# Design review: a minibinder against a DUF7768 domain-containing protein

The target is a bacterial DUF7768 domain-containing protein.

Target sequence: MKRPLAYITAPWSKNPHENAVNAASYCRQVYDAGYSPVCPVLFLPLFLKDEIPQEHKDGIDIARDYLRRSHVLVVCGHSTDETVKNDIATAERLRITATTLDGILTVKGQGREKGGAHHA

Starting binder: MSEEELEEFAKEQGLDLEFVRRQGPERILLKIGLIEYFIEQGDSEEEIVEFYPVRGAKDEYQLRRMIRRVRREVRRRASQ

In silico complex, binder last:
């Protein structure tokens, strides 16, 4: 079974701990939908210091590298902000479709009803 | 997907068959999901179009058709 890569974006807050908790939850939901989640906000802060200008720039470049290799961009959360809008525009420019959790559920239908389990 | 299946998909979505072939049914469904999301946020058609790159009049016309259809569907469900 092949799991396409899904890059997770959301209206992240200034609180890194809150972001990590939300990122893990989004990753789980994307995984349940049949995708391989990638969410740099979950892990980049573990080894990059955003207050150091070079590491801030490197973090942006690293996140962009992950997005470029992804099949879709998945918008998570219930609101949007300029970060989410910018990520959507960037994905479109890279020819990577932007969508939501509901969108990937519609397409993948975890159940591929015939062989999968919507209900599982 | 067979040509007949593509024609039926285009008919169901109210989209030009050429646009459906170029975008693909999967990509269109994914885009509809995002459009629903922004409609629920209260975004206008112009606001939704603004964050999608404009590639030409045909694609923009189809995008606006998709937005209008999704908005009608959301309103129809709310009236039930």
């Amino acid at each position: 079974m092949k799991r396409p890569l899904a890059y997770i974006t959301a209206p992240w807050s200034k609180n890194p701990h809150e972001n990590a908790v939300n990122a893990a939850s989004y990753c789980r939901q994307v995984y349940d939908a049949g995708y391989s989640p990638v969410c740099p906000v979950l892990f980049l802060p573990l080894f990059l210091k955003d207050e150091i200008p070079q590491e801030h720039k490197d973090g942006i470049d690293i996140a962009r590298d992950y997005l470029r290799r992804s099949h879709v961009l998945v918008v998570c959360g219930h609101s949007t902000d300029e970060t989410v809008k910018n990520d959507i525009a960037t994905a479109e420019r890279l020819r990577i479709t932007a969508t939501t959790l509901d969108g990937i559920l519609t397409v993948k239908g975890q159940g591929r009803e015939k062989g999968g389990a919507h209900h599982a | 997907m067979s040509e007949e299946e593509l024609e039926e998909f285009a008919k169901e979505q109210g989209l030009d068959l050429e646009f459906v072939r170029r975008q693909g049914p999967e990509r269109i469904l994914l885009k509809i999901g995002l459009i629903e999301y922004f409609i629920e946020q209260g975004d206008s058609e112009e606001e939704i179009v603004e964050f999608y790159p404009v590639r030409g009049a045909k694609d923009e016309y189809q995008l606006r058709r998709m937005i209008r259809r999704v908005r009608r569907e959301v309103r129809r469900r709310a009236s039930q």

All structures and effects on binding here come from a prediction model, so they are plausible guesses and not measurements.

## Q41L

The first candidate puts leucine in place of the binder's Gln41, in helix 3, which hydrogen-bonds to the backbone of the target's His78. The predicted effect is negative, so the starting design remains the reference, the best design so far.

The model cannot place this binder with confidence. Leucine's side chain cannot form hydrogen bonds, and it is probably a poor match for the polar backbone of this target loop.

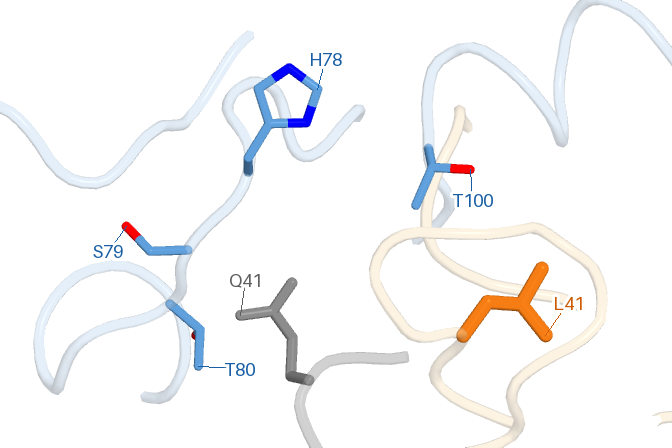
Q41L laid onto the earlier design's pose, with the old side chain in gray, the new one in orange and the target's His78, Ser79, Thr80 and Thr100 in blue. Only one of the repeated predictions is pictured each time, with dashes for its possible hydrogen bonds; some don't hold up in repeat predictions, and the text doesn't count them.

## L30N

Leu30, in binder helix 3, lies against the target's Thr97, Thr99, Ile104 and Val107 and makes a backbone hydrogen bond to Thr99. Swapping it for asparagine is predicted to weaken binding, and leucine stays.

No reliable complex emerges. A likely reason is that a polar amide is costly to bury where leucine covers isoleucine and valine.

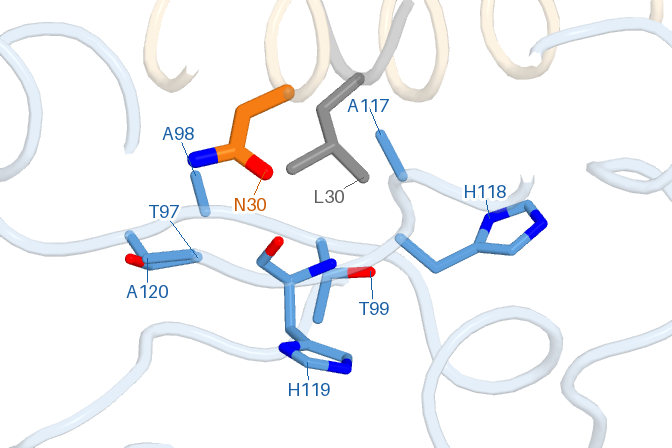
L30N, with target residues including Thr97, Ala98 and Thr99.

## Y52E

Glutamate replaces Tyr52, a binder loop residue that rests against the target's Glu92. By the model, this candidate is less likely to bind, and it is dropped.

Its placement on the target is uncertain. The swap removes a broad ring and brings a negative charge toward another, and either change could be responsible.

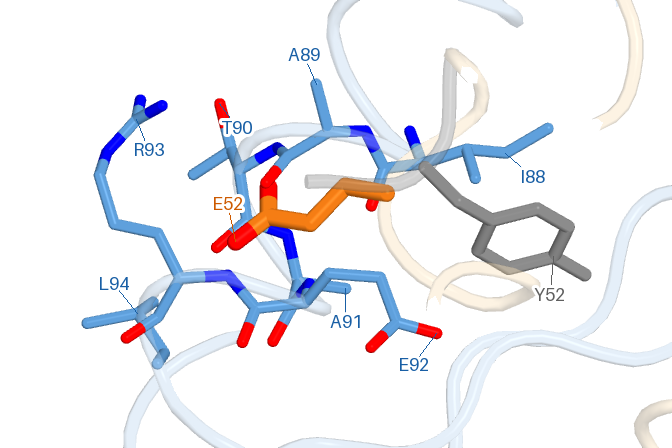
Y52E laid onto the earlier design's pose, beside the target's Ile88 through Leu94, including Glu92.

## K31R

Lys31, in binder helix 3, only grazes the target's Glu92, Thr97 and Ala98. With arginine there, the candidate comes out ahead in the prediction and becomes the reference.

Arg31 forms a salt bridge with Glu92. The binder's Gln41 and Phe51 also gain contact with the target's Thr80 and Glu92, respectively, while binder Arg27 loses its hydrogen bond to Thr97. Arginine's longer reach may suit the site, though the benefit could also lie in these neighboring adjustments.

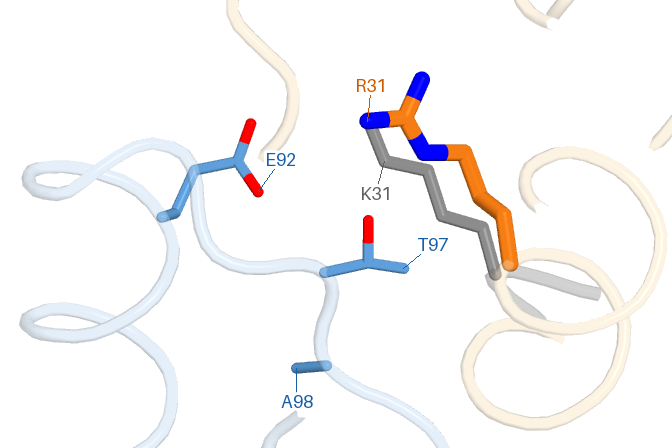
K31R beside the target's Glu92, Thr97 and Ala98.

## R31N

This swap exchanges the binder's new Arg31, paired with the target's Glu92, for asparagine. Predicted affinity is about the same, and the reference keeps arginine.

Asn31 only brushes the target's Thr97 and Ala98, and the binder's Glu36 now sits near the like-charged target Asp102. The contacts do not explain why this costs so little, but the salt bridge is apparently dispensable.

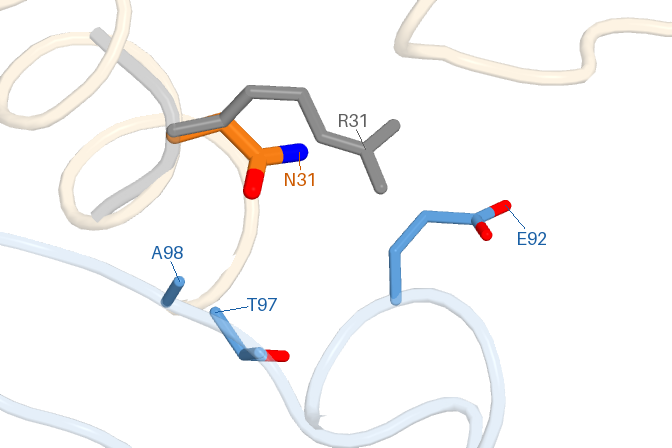
R31N with the target's Glu92, Thr97 and Ala98.

## Q13N

Gln13, in binder helix 1, hydrogen-bonds to the backbone of the target's Gly116. Shortening it to asparagine lowers predicted affinity, so glutamine is retained.

Asn13 has no lasting contact with the target. Binder Phe51 shifts from the target's Ile88 and Glu92 to Lys85, while binder Arg27 regains its bond to target Thr97 and binder Tyr37 leans on target Thr80. Either the shorter reach or the Phe51 shift might account for the loss.

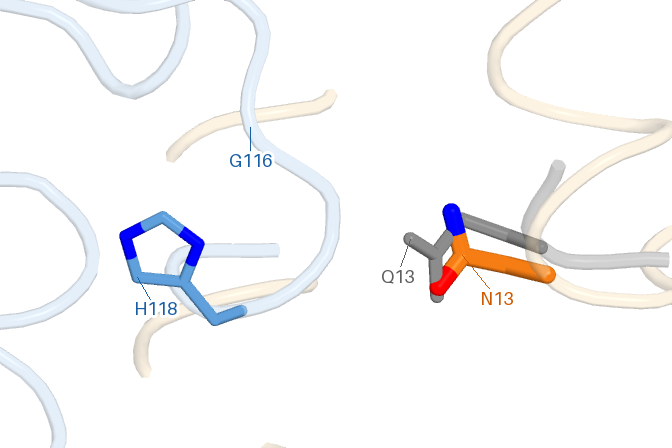
Q13N near the target's Gly116 and His118.

## E26I, I32T, Y37Q and F51Y

Four binder swaps come together. In helix 3, Glu26 touches the target's Val107 and Ile32 has no stable partner, while Tyr37 lies on the target's Val75 and Thr100 and hydrogen-bonds to Thr80 and the Ser79 backbone. Phe51, in helix 4, contacts the target's Ile88 and Glu92. The candidate falls far behind in the prediction, and none of its swaps is kept.

The model finds no convincing arrangement for the pair. Losing the ring at position 37 is a plausible cause, but it cannot be separated from the other changes.

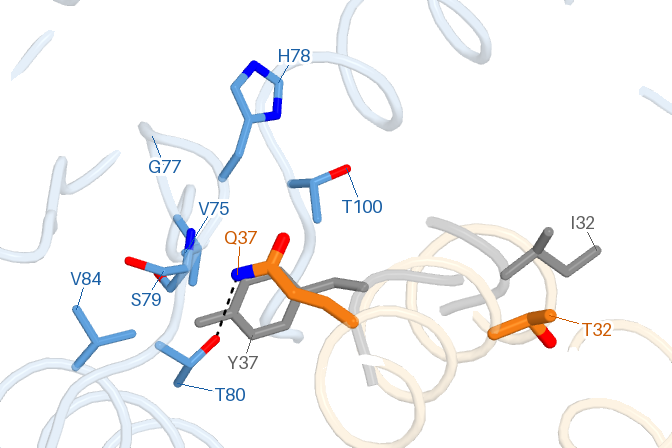
Y37Q and I32T, with target residues including Val75, Ser79, Thr80 and Thr100.

## Q41S

Serine replaces the binder's Gln41, which bonds to the target's His78 backbone and now also touches Thr80. The model rates this candidate less likely to bind, leaving the reference unchanged.

Ser41 loses the bond and hardly reaches Thr80. The binder's Arg27 gains a bond to target Thr97, and its Tyr37 settles against Thr80, without making up the difference. Serine is polar but probably too short.

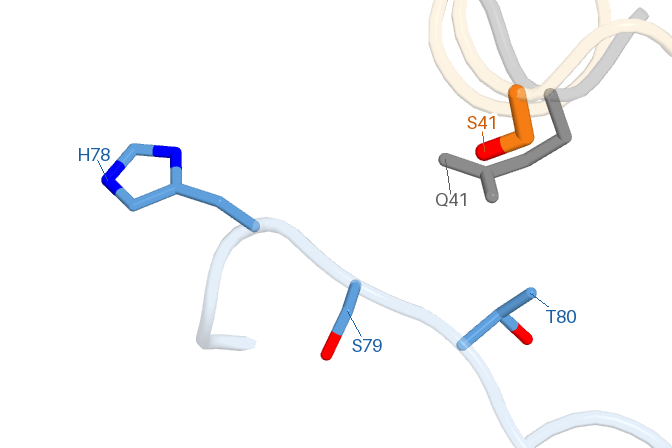
Q41S beside the target's His78, Ser79 and Thr80.

## Q41N

The same binder Gln41, in contact with the target's His78 backbone and Thr80, becomes asparagine. This swap is predicted to strengthen binding and is carried forward.

Asn41 keeps both interactions, so the contacts alone do not explain the gain. A shorter amide may do the same job while giving up less freedom of movement.

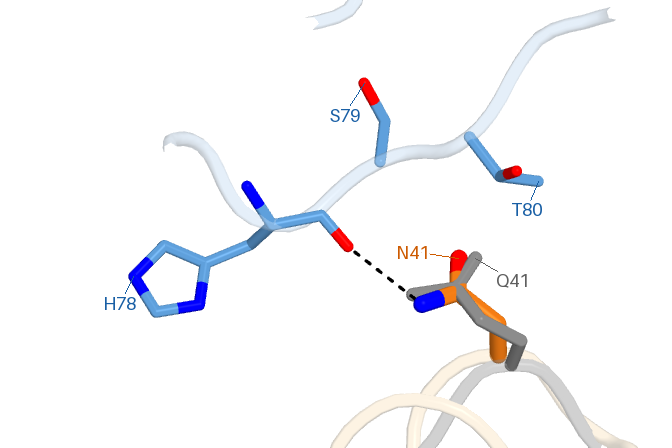
Q41N beside the target's His78, Ser79 and Thr80.

## E12A, Q13R, R31Q and Y37H

In this reference, the binder's Glu12 and Gln13, in helix 1, have no persistent target contact. Its Arg31 pairs with the target's Glu92, and its Tyr37 covers the target's Val75, Ser79, Thr80 and Thr100, with hydrogen bonds to Ser79 and Thr80. Changing all four has a strongly negative predicted effect, and the reference stands.

Ala12, Arg13 and Gln31 do not engage the target. His37 touches Val75, His78 and Thr100 and keeps the Thr80 bond but loses Ser79. The binder's Asn41 leaves Thr80, and its Phe51 trades target Glu92 for Lys85. Several losses may add up, and no single swap can be blamed.

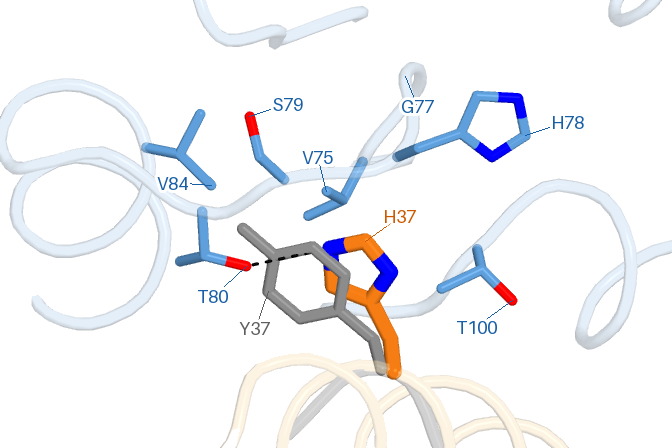
Y37H among target residues including Val75, His78, Ser79, Thr80 and Thr100.

## E12R

This candidate reverses the charge of Glu12, in binder helix 1, which has no regular partner on the target. The prediction is essentially unchanged, and the swap is not adopted.

Arg12 makes only glancing contact with the target's Lys114, probably too little to matter.

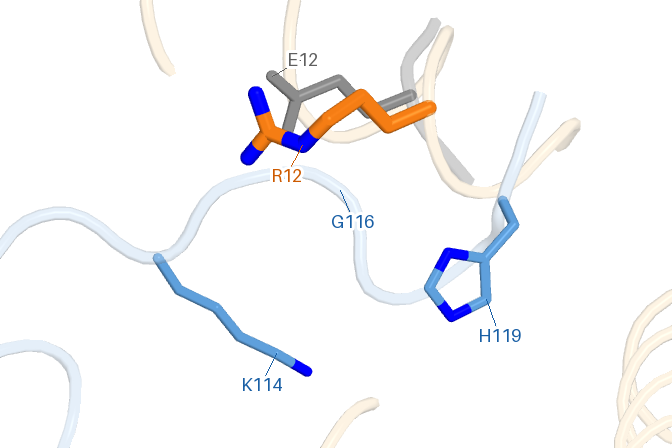
E12R with the target's Lys114, Gly116 and His119.

## E50K

Glu50, in binder helix 4, makes no sustained contact with the target and is swapped for lysine. Predicted affinity is higher, making this the new reference.

Lys50 does not engage the target either. However, the binder's loop residue Asp43 gains a salt bridge with target Lys85, and binder Phe51 moves from target Glu92 to Lys85. The benefit seems indirect, perhaps from a changed charge balance that lets this region settle differently.

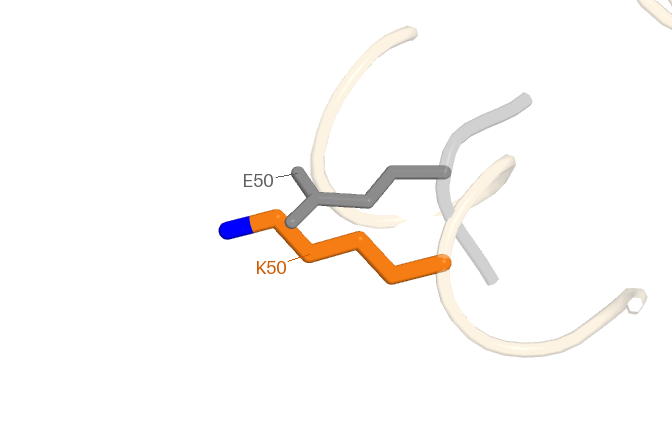
E50K, with no target residue close enough to be drawn.

## P25V, Y37W, F38L and Q62N

The binder's Pro25, in helix 3, and Gln62, in helix 5, have no consistent target contacts. Its Tyr37 spans the target's Val75, Ser79, Thr80, Val84 and Thr100, hydrogen-bonding to Ser79 and Thr80, and its Phe38 rests on target Ile88. Together, the four swaps have a positive predicted effect, and all enter the reference.

Trp37 covers the same residues without tyrosine's hydrogen bonds. Leu38 only skims Ile88, and Val25 and Asn62 stay unengaged. Binder Pro53 gains contact with target Glu92, while binder Asn41 loses its bond to target His78. The larger ring may make up for the lost bonds by burying more surface, but no candidate tests it alone.

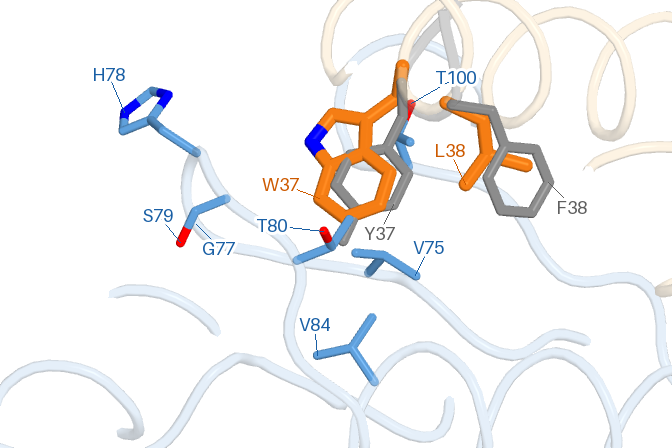
Y37W and F38L, with target residues including Val75, Ser79, Thr80, Val84 and Thr100.

## R75E

Glutamate replaces Arg75, in binder helix 5, which has no stable target contact. The candidate comes out level in the prediction, so arginine stays.

Glu75 is also clear of the target, which probably explains why its charge matters little.

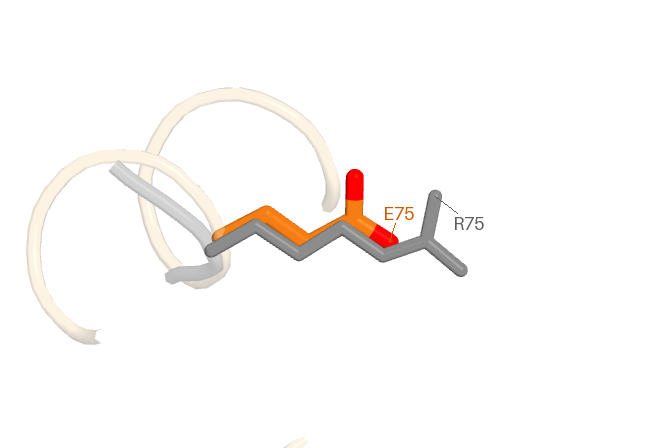
R75E, with no target residue near enough to show.

## R21K

Arg21, in binder helix 2, lacks a lasting target partner and becomes lysine. By the model, binding is about as likely as before, and the reference is retained.

Lys21 finds no partner either. Keeping the same charge outside the interface presumably changes little.

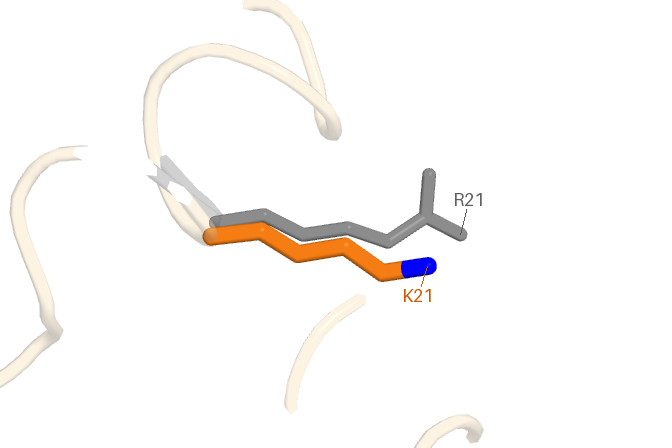
R21K, with no target residue within drawing range.

## M1W, L29W, W37Y and N41Y

Met1, at the binder's N-terminus, has no regular target contact. In helix 3, Leu29 touches the target's Val107, Trp37 covers the patch around target Val75 and Val84, and Asn41 touches target Thr80. Swapping all four is predicted to weaken binding, and the candidate is set aside.

Trp1 reaches the target's Lys114, and Trp29 meets Gln110 instead of Val107. Tyr37 recovers its hydrogen bonds but loses Val84. Tyr41 lies along the target's His78, Ser79 and Thr80 and bonds to the His78 backbone. The added bonds may be worth less than the lost valine contacts, although the individual effects are unresolved.

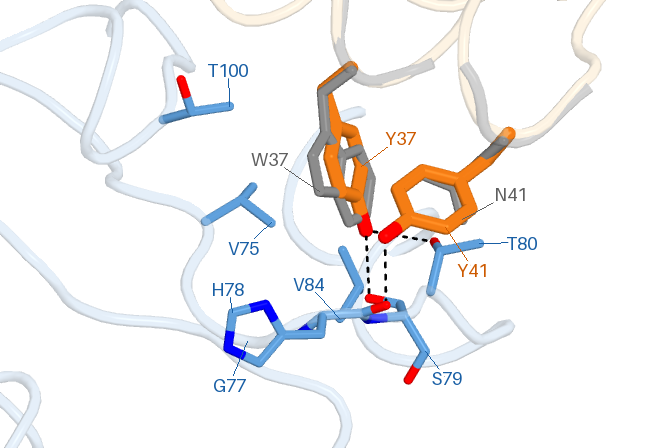
W37Y and N41Y, with target residues including Val75, His78, Ser79, Thr80 and Val84.

## R31F

Phenylalanine replaces the binder's Arg31, the salt-bridge partner of target Glu92. Predicted affinity is much lower, and arginine is kept.

Phe31 scarcely meets the target's Ala98. The binder's Arg27 loses its bond to target Thr97 and its Tyr52 leaves Glu92, although its Asn41 gains hydrogen bonds to target Thr80. Since asparagine is tolerated here in an earlier reference, the missing salt bridge is unlikely to be the whole cause. A rigid, nonpolar ring beside Glu92 probably disturbs the neighboring contacts.

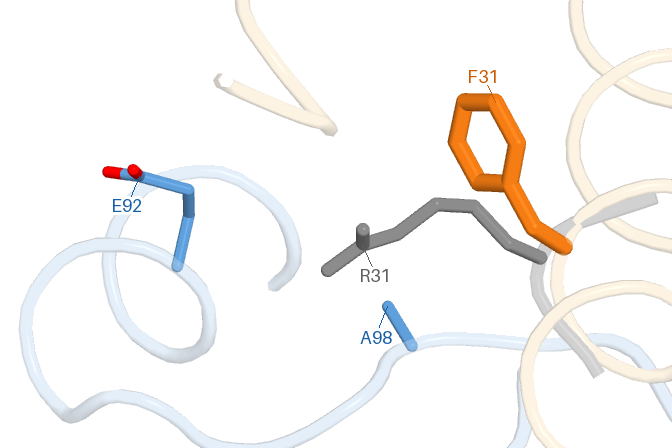
R31F beside the target's Glu92 and Ala98.

## E7R

Glu7, in binder helix 1, has no persistent contact with the target and is changed to arginine. The predicted effect is neutral, and the swap is not carried forward.

Arg7 gains no partner, suggesting that this position contributes little to the interface.

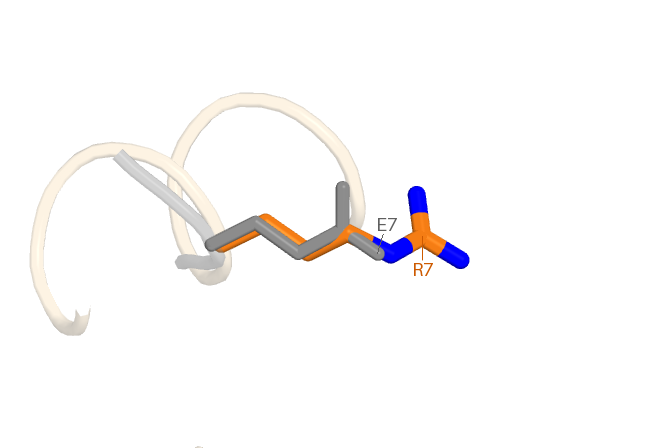
E7R, with no target residue close enough to appear.

## L34Y

Leu34, in binder helix 3, sits against the target's Ile88, Ala98 and Thr99. With tyrosine in its place, the model finds the candidate far less likely to bind, so leucine remains.

The binder can no longer be positioned reliably. The space between the target's helix and strand is probably too tight and too nonpolar for a large ring tipped with a hydroxyl.

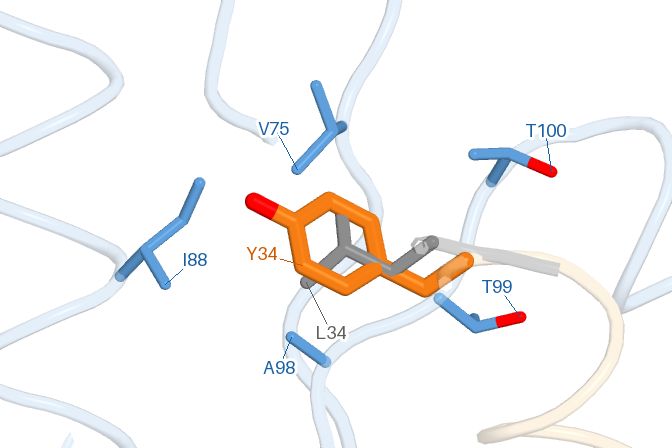
L34Y with the target's Val75, Ile88, Ala98, Thr99 and Thr100.

## The final design

The best design overall is the reference established by P25V, Y37W, F38L and Q62N, which also carries K31R, Q41N and E50K. It comes out far ahead of the start in the prediction, and its interface is modelled with confidence.

Final binder: MSEEELEEFAKEQGLDLEFVRRQGVERILLRIGLIEWLIENGDSEEEIVKFYPVRGAKDEYNLRRMIRRVRREVRRRASQ

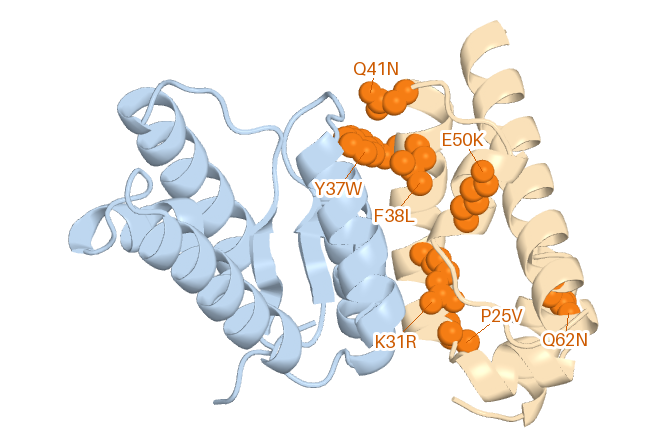
The whole final complex, with the target in pale blue, the binder in pale orange and side chains that differ from the start as orange spheres.

## What this target wants from a binder

The predictions favor an interface built on binder helix 3, with leucines at positions 30 and 34 covering the target's Thr97 to Thr99 and the nearby Ile88, Ile104 and Val107. Position 37 appears to want a large aromatic side chain, tyrosine or tryptophan, over the target's Val75 and Thr100, though it is only ever changed alongside other positions. At position 41, beside target Thr80, asparagine does best, and its bond to His78 is not essential. At position 31, arginine pairs with target Glu92, but asparagine does about as well.

Around this core, the binder's Glu26 and Arg27 hydrogen-bond to the target's His71 and Thr97, and its Leu29 touches Val107. Binder Phe51, Tyr52 and Pro53 cover the target helix from Lys85 to Glu92, while binder Asp43 and Glu5 pair with target Lys85 and Lys114. Most of these supporting contacts are untested individually. Lysine at binder position 50 seems to help indirectly, whereas the swaps at 7, 12, 21 and 75 make little difference when tried alone.

The predictions argue against a polar residue at binder position 30, a bulky ring at 31 or 34, leucine or serine at 41, and glutamate at 52 facing the target's Glu92. Shortening Gln13 is also unfavorable where it reaches the target. Overall, they favor well-fitted nonpolar packing in the center with compatible polar groups at its edges, and extra hydrogen bonds alone do not ensure a better design.